# Mutating a minibinder against an HxlR-type protein

The target was an HTH hxlR-type domain-containing protein from Actinomycetes, possibly a single domain of it.

Target sequence: MTRTSSATSAWDGDPHGEVDHPVPDCPVEVTLRALRGRWTTLVVRELFEGERAFGDLAAALPTLSDKVLADRLAQLVASGVVVRVREPGWPSRVRYSLTARGHALRGVLDAMWAWGAATAT

Starting minibinder sequence: MSERSMKFFVEIAGLAEKADLRALEEVMKVFERNAGNPDPEKVKNEVLRKLEEEGLDEMAEAMERMEDDPEEALDIVFENVEFQLRRRRQ

Computed backbone of the complex, before any changes:
């Protein structure tokens, strides 16, 4: 390898620094888009313990309006983080749960917390 | 879940949050008397009539736009009505 020392502007996942603008499929941009908006990380956090009905999430986040909660859930479903599960028949009980991709966000959120806590001092 | 269904979900959540409690109770009676009904289009039409009757015109108009998937429309409306009744009755 003839690249310069470890001081180059690169990530482990892009060791040659080929990402030089915010392209839509950059893994960092994908992550930022999935977690976009206030409340989104808190909704994800509520689902780590298991599936929840809409009302369970609303009760857990009582100052969040129902419309914004629904919008964040829709965003998380669209990004493949959350799945909306319904039983056959109608009206079906509907529940929200994390996909495998959604569960993987625990490490991401833990790292975000750790970084924020360290730099807030 | 389609983009249309997700937009409908957000719209219904906001409308149900604002809706009059007594109107929501009347809508729930339609769902209750239709429990187990295998015909979602018939149930959707009954719910639409009740929504209009109770003055929930915006919810009725939104539900009419969900003509492709009556089961999904019913599930979303039921979820939000049931939640509002549970929260406000307590």
């Amino acid at each position: 390898m003839t690249r310069t020392s470890s001081a180059t502007s690169a990530w482990d996942g892009d060791p040659h620094g080929e990402v030089d603008h915010p392209v839509p499929d950059c893994p960092v941009e994908v992550t930022l888009r999935a977690l976009r908006g206030r409340w989104t990380t808190l909704v994800v956090r509520e689902l780590f313990e298991g599936e929840r009905a809409f009302g369970d999430l609303a009760a857990a986040l009582p100052t969040l309006s129902d419309k914004v909660l629904a919008d964040r859930l829709a965003q998380l479903v669209a990004s493949g983080v959350v799945v909306r599960v319904r039983e056959p028949g109608w009206p079906s009980r509907v529940r929200y749960s994390l996909t495998a991709r959604g569960h993987a966000l625990r490490g991401v959120l833990d790292a975000m917390w750790a970084w924020g806590a360290a730099t807030a001092t | 879940m389609s983009e249309r269904s997700m937009k409908f979900f957000v719209e219904i959540a906001g409308l149900a949050e604002k809706a009059d409690l007594r109107a929501l109770e009347e809508v729930m009676k339609v769902f209750e008397r239709n429990a187990g009904n295998p015909d979602p289009e018939k149930v959707k039409n009954e719910v639409l009539r009740k929504l209009e009757e109770e003055g929930l015109d915006e919810m009725a108009e939104a539900m009419e736009r969900m003509e492709d998937d009556p089961e999904e429309a019913l599930d979303i409306v039921f979820e939000n009505v049931e939640f509002q009744l549970r929260r406000r009755r307590q």

All structures and binding changes described here were predicted by computation, and none was measured.

## Around target W90 and D66

The first mutation, A35V in a binder loop, likely made the binder looser than its parent, the best design so far. A35 had only grazed target W90, and with valine the binder could not be placed reliably on the target. A branched side chain may have suited this loop poorly. The starting design remained the parent.

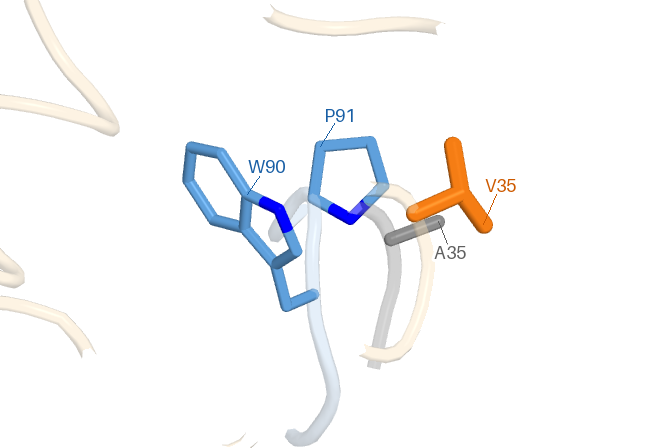
A35V beside target W90 and P91, with the old side chain in gray, the new one in orange and target residues in blue. In every panel, a dashed line is a polar contact in that particular model; the text follows the consensus of the predictions, so the two can differ.

Benchmarked against the parent, the E17D variant ranked far lower for predicted binding. On binder helix 1, E17 had lain against target D66 and hydrogen-bonded to its backbone, despite their shared negative charge. The variant gave no dependable complex. Aspartate is one carbon shorter, so it may have kept the repulsion while falling short of the backbone.

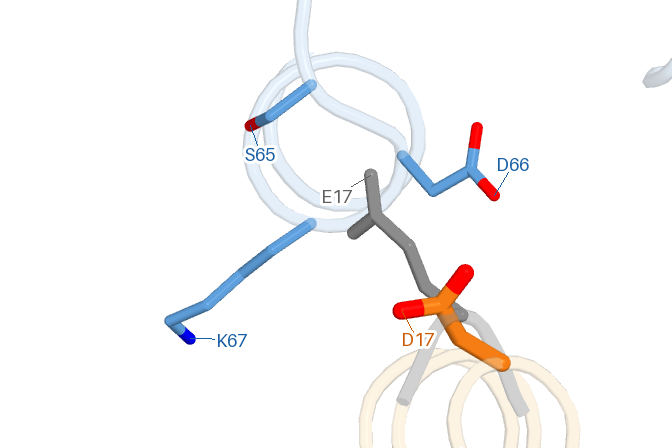
E17D with target S65, D66 and K67.

For N37E, in the binder loop, the computed comparison with the parent came out worse. N37 had made only glancing contact with target W90, and glutamate left the binding arrangement uncertain. So slight a contact did not explain the loss.

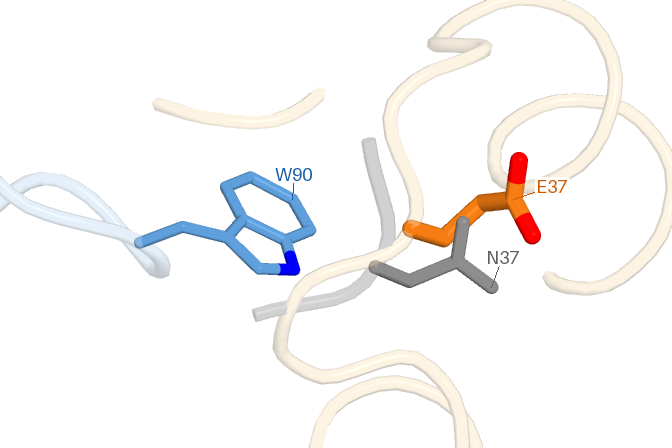
N37E beside target W90.

Against the target, the Q84H form was predicted to perform worse than the parent. Q84, on binder helix 5, had hydrogen-bonded to target D66, whereas no convincing complex emerged with histidine. Its shorter, stiffer side chain may have fitted less readily beside the aspartate.

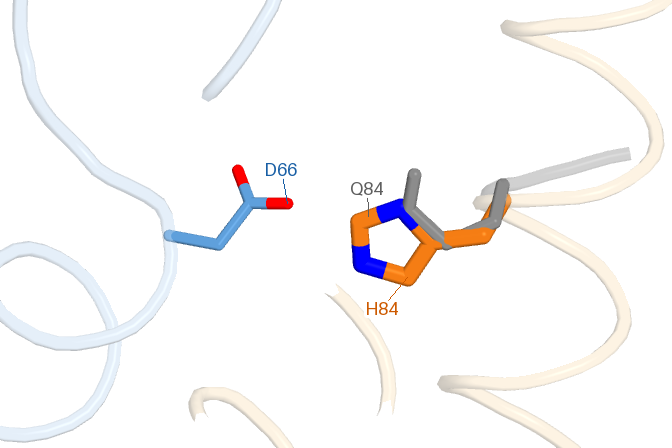
Q84H beside target D66.

Q84R likely left the binder neither tighter nor looser than the parent and was not adopted. Arginine gave up the hydrogen bond and only brushed target D66, although attraction between opposite charges may have compensated. Taken with histidine, this suggested that a long, flexible polar side chain mattered more than that particular bond.

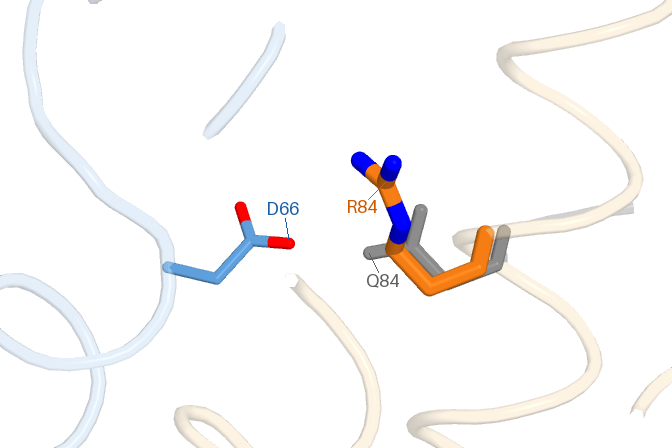
Q84R beside target D66.

Back in the binder loop, the A35I variant ranked below the parent for predicted binding. As with valine, alanine's light touch on target W90 gave way to an uncertain complex. Both replacements branch close to the backbone, which strengthened the inference that this position disfavored such bulk.

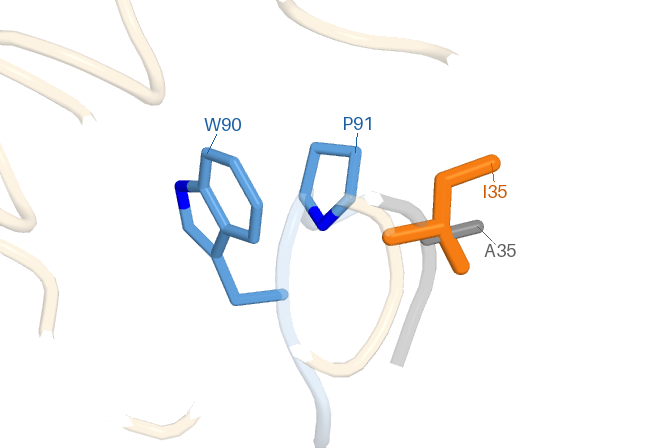
A35I with target W90 and P91.

## The nonpolar patch at target F54 and Y96

For F9I, on binder helix 1, the modelled result was worse than the parent's. F9 had nestled against target F54, A70, L73 and Y96, and isoleucine yielded no trustworthy placement. Being nonpolar was apparently insufficient: a broad ring probably spanned this patch better than a compact, branched chain. The parent was still the starting design.

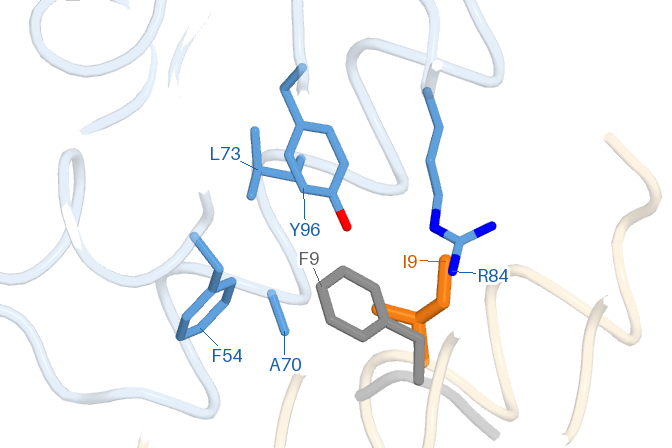
F9I among target F54, A70, L73, R84 and Y96.

## The target's W90 loop and neighboring strand

The P40F form, altered in binder helix 3, was predicted to perform far better than the parent and replaced it. P40 had made no lasting contact, whereas F40 rested against target W90. Elsewhere, binder G36 gained a backbone-to-backbone hydrogen bond with W90, binder F31 met target P91, and binder E71 met target R86. In exchange, binder M6 left target V77, binder E17 lost its hydrogen bond to target D66, and binder E72 lost its salt bridge to target R84.

The gain could have come from the new aromatic contact or from removing proline, which constrains the backbone. This variant alone could not separate the two.

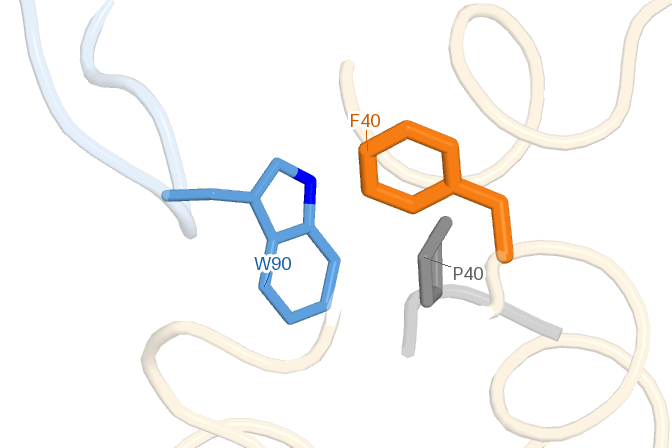
P40F beside target W90.

E71D, on binder helix 5, likely made the binder far looser than the new parent. E71 had both leaned on target R86 and formed a salt bridge with it, while aspartate left the complex unresolved. Since the charge was unchanged, the probable cause was lost reach, as at binder position 17.

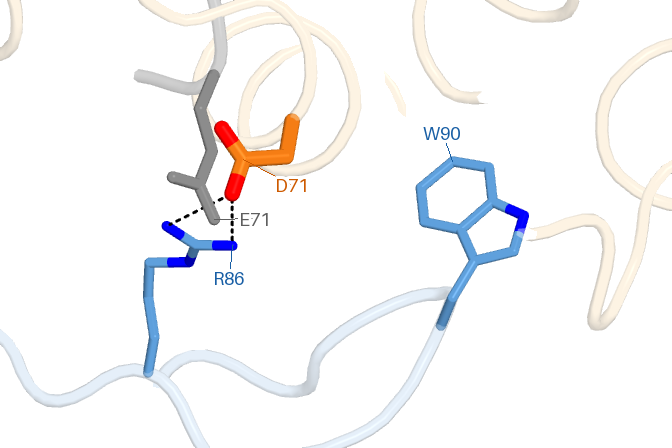
E71D with target R86 and W90.

Set against the parent, the D75V variant ranked higher for predicted binding and was carried forward. D75, on binder helix 5, had formed a salt bridge with target R86 and a hydrogen bond with target W90. Valine instead sat against R86, while binder E72 gained salt bridges to target R84 and R86, and binder F9 regained target L73. Arginine has a hydrocarbon stem as well as a charged tip, so valine plausibly supplied packing while nearby glutamates satisfied the charge.

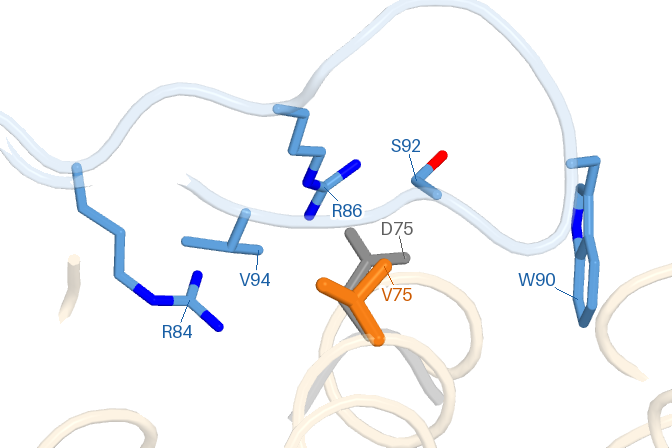
D75V among target R84, R86, W90, S92 and V94.

## Along binder helix 5

For N80F, the computed comparison with the parent came out better, and the mutation joined P40F and D75V. Binder N80 had lacked a consistent partner, but phenylalanine reached target F54. Binder F9 and E79 both lost contact with F54, and F9 also left target L73. Covering F54 with a new nonpolar ring apparently outweighed those losses.

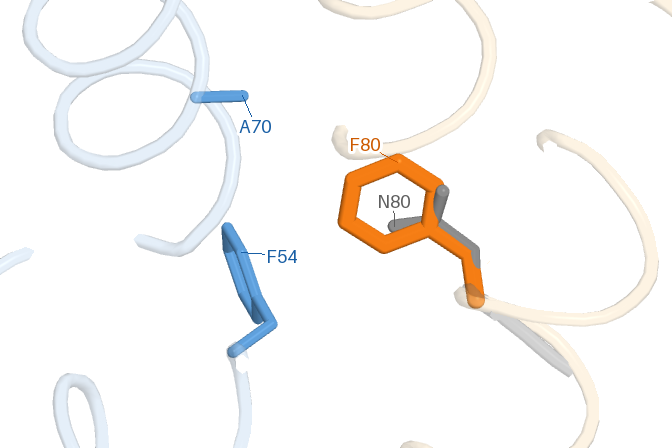
N80F with target F54 and A70.

The E79W form was expected to perform far worse than this parent. Binder E79 had made a salt bridge with target R84, hydrogen-bonded to target Y96 and lain against V94 and Y96. Tryptophan kept the V94 contact and found a hydrogen bond to the backbone of target S92, but lost the rest. Other contacts shifted too: binder F9 traded target Y96 for F54, and binder F31 and F78 left target P91 and S92, respectively. A bulky, neutral ring probably both broke the polar network and displaced its neighbors.

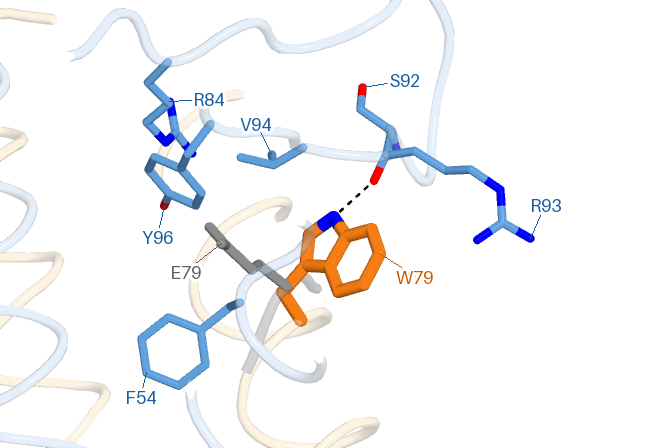
E79W among target F54, R84, S92, R93, V94 and Y96.

R86A, at the binder's own R86, likely made binding neither tighter nor looser, so the parent stayed. This arginine had sat near the similarly charged target R93, and alanine made no persistent contact. Any repulsion was presumably weak, as it can be between flexible side chains in water.

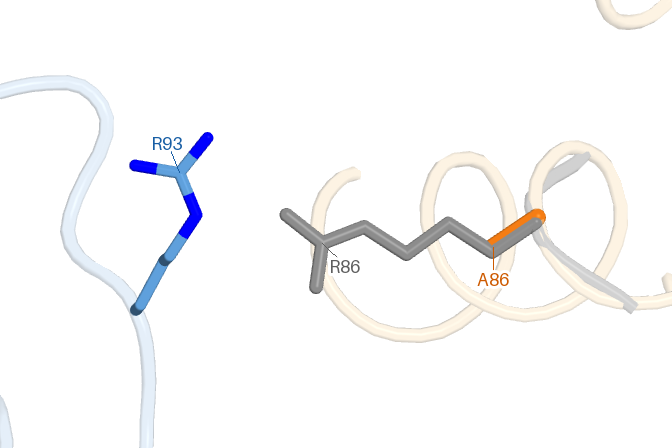
Binder mutation R86A beside target R93.

The F83Y variant ranked about level with the parent for predicted binding and was not kept. Either ring on the binder contacted target F54, G55, A58 and D66, and tyrosine added a hydrogen bond to D66. That bond may merely have repaid the cost of taking polar groups out of water.

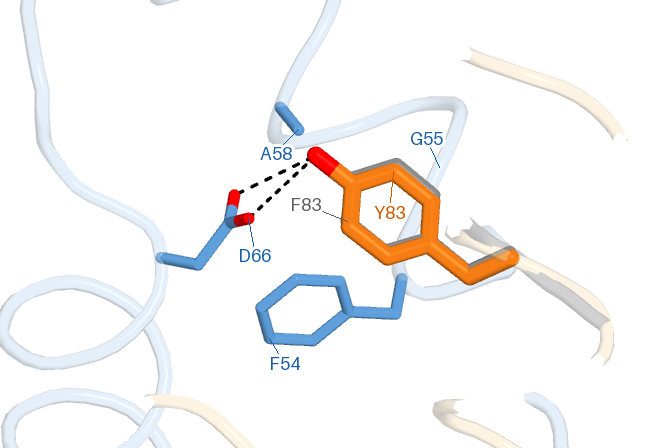
F83Y among target F54, G55, A58 and D66.

For F80I, the modelled result was roughly equivalent to the parent's, and F80 was retained. Isoleucine still touched target F54. Binder F9 recovered target F54 and L73 but lost Y96, binder A13 reached target D66, and binder F78 and E82 lost their packing against target R93. Position 80 thus seemed to reward nonpolar bulk without requiring a ring.

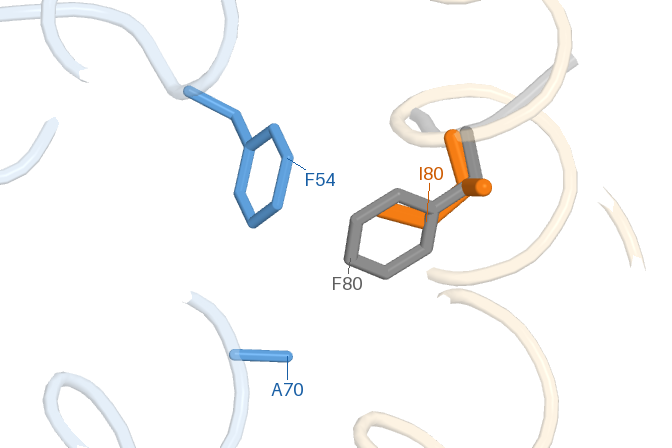
F80I with target F54 and A70.

## Target W90, R84 and R86

The G36N form, changed in the binder loop, was predicted to perform on a par with the parent and was not adopted. Both residues made the same backbone-to-backbone hydrogen bond with target W90. Such a bond uses no side-chain atoms, which probably explained the tolerance.

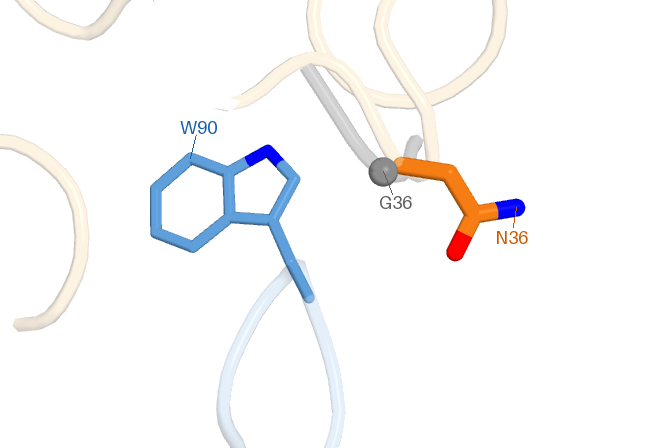
G36N beside target W90.

E72M, on binder helix 5, likely left binding about as tight as before, and the parent was unchanged. Salt bridges to target R84 and R86 gave way to faint contacts with both. The bridges may have been dispensable because binder E79 and E71 already paired with those arginines.

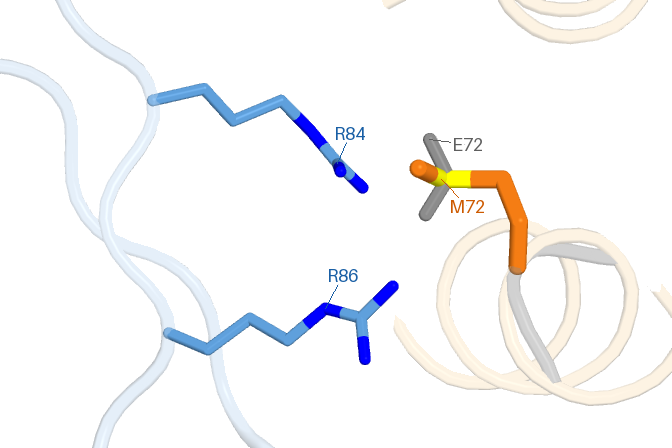
E72M with target R84 and R86.

Compared with the parent, the F40S variant ranked about equally for predicted binding and did not replace it. On binder helix 3, serine lost the ring's contact with target W90 and found no stable substitute. Binder G36 lost its hydrogen bond to W90, binder L74 left W90, and binder F78 left target S92. The earlier benefit of P40F may therefore have owed more to removing proline than to adding a ring, although the intervening mutations could also have made the ring redundant.

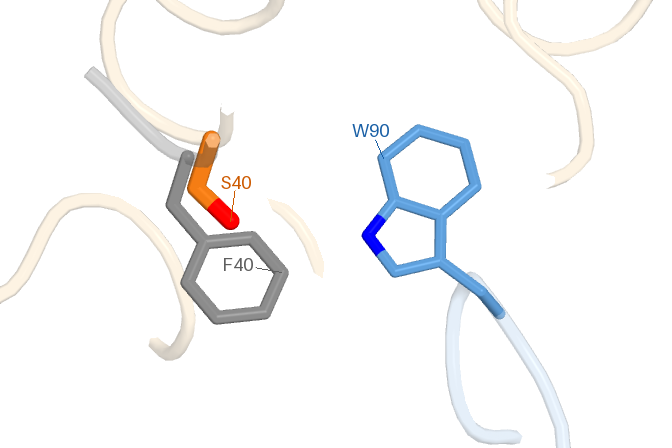
F40S beside target W90.

## The whole interface

The best design carried P40F, D75V and N80F. It ranked far above the start for predicted binding, and its interface was modelled with confidence.

Final sequence: MSERSMKFFVEIAGLAEKADLRALEEVMKVFERNAGNPDFEKVKNEVLRKLEEEGLDEMAEAMERMEDDPEEALVIVFEFVEFQLRRRRQ

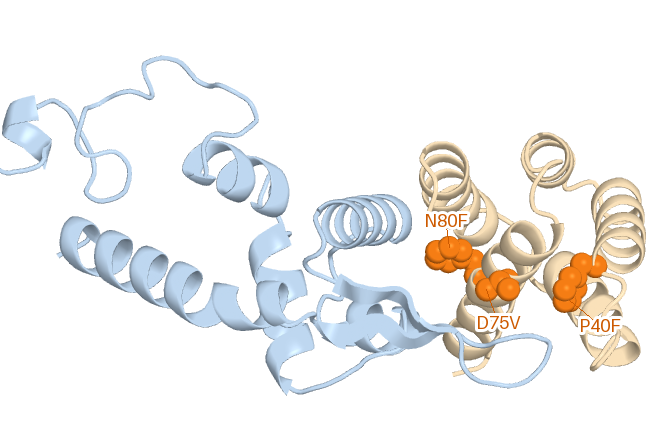
The final complex, with the target in pale blue, the binder in pale orange and the side chains changed by P40F, D75V and N80F as orange spheres.

The predictions favored glutamate at three binder positions: E17 against target D66, E71 against target R86, and E79 against target R84 and Y96. They also favored nonpolar packing, with an aromatic ring at binder position 9 near target A70 and Y96, valine at 75 against target R86, and phenylalanine or isoleucine at 80 against target F54. Near target W90, they preferred alanine at binder position 35, asparagine over glutamate at 37, and a replacement for proline at 40, where serine matched phenylalanine in the final background.

Other binder positions allowed a choice: glycine or asparagine at 36, glutamate or methionine at 72, phenylalanine or tyrosine at 83, glutamine or arginine at 84, and arginine or alanine at 86. The predictions argued against branched residues at 35, isoleucine at 9 and histidine at 84, and most strongly against shortening E17 or E71 or replacing E79 with tryptophan.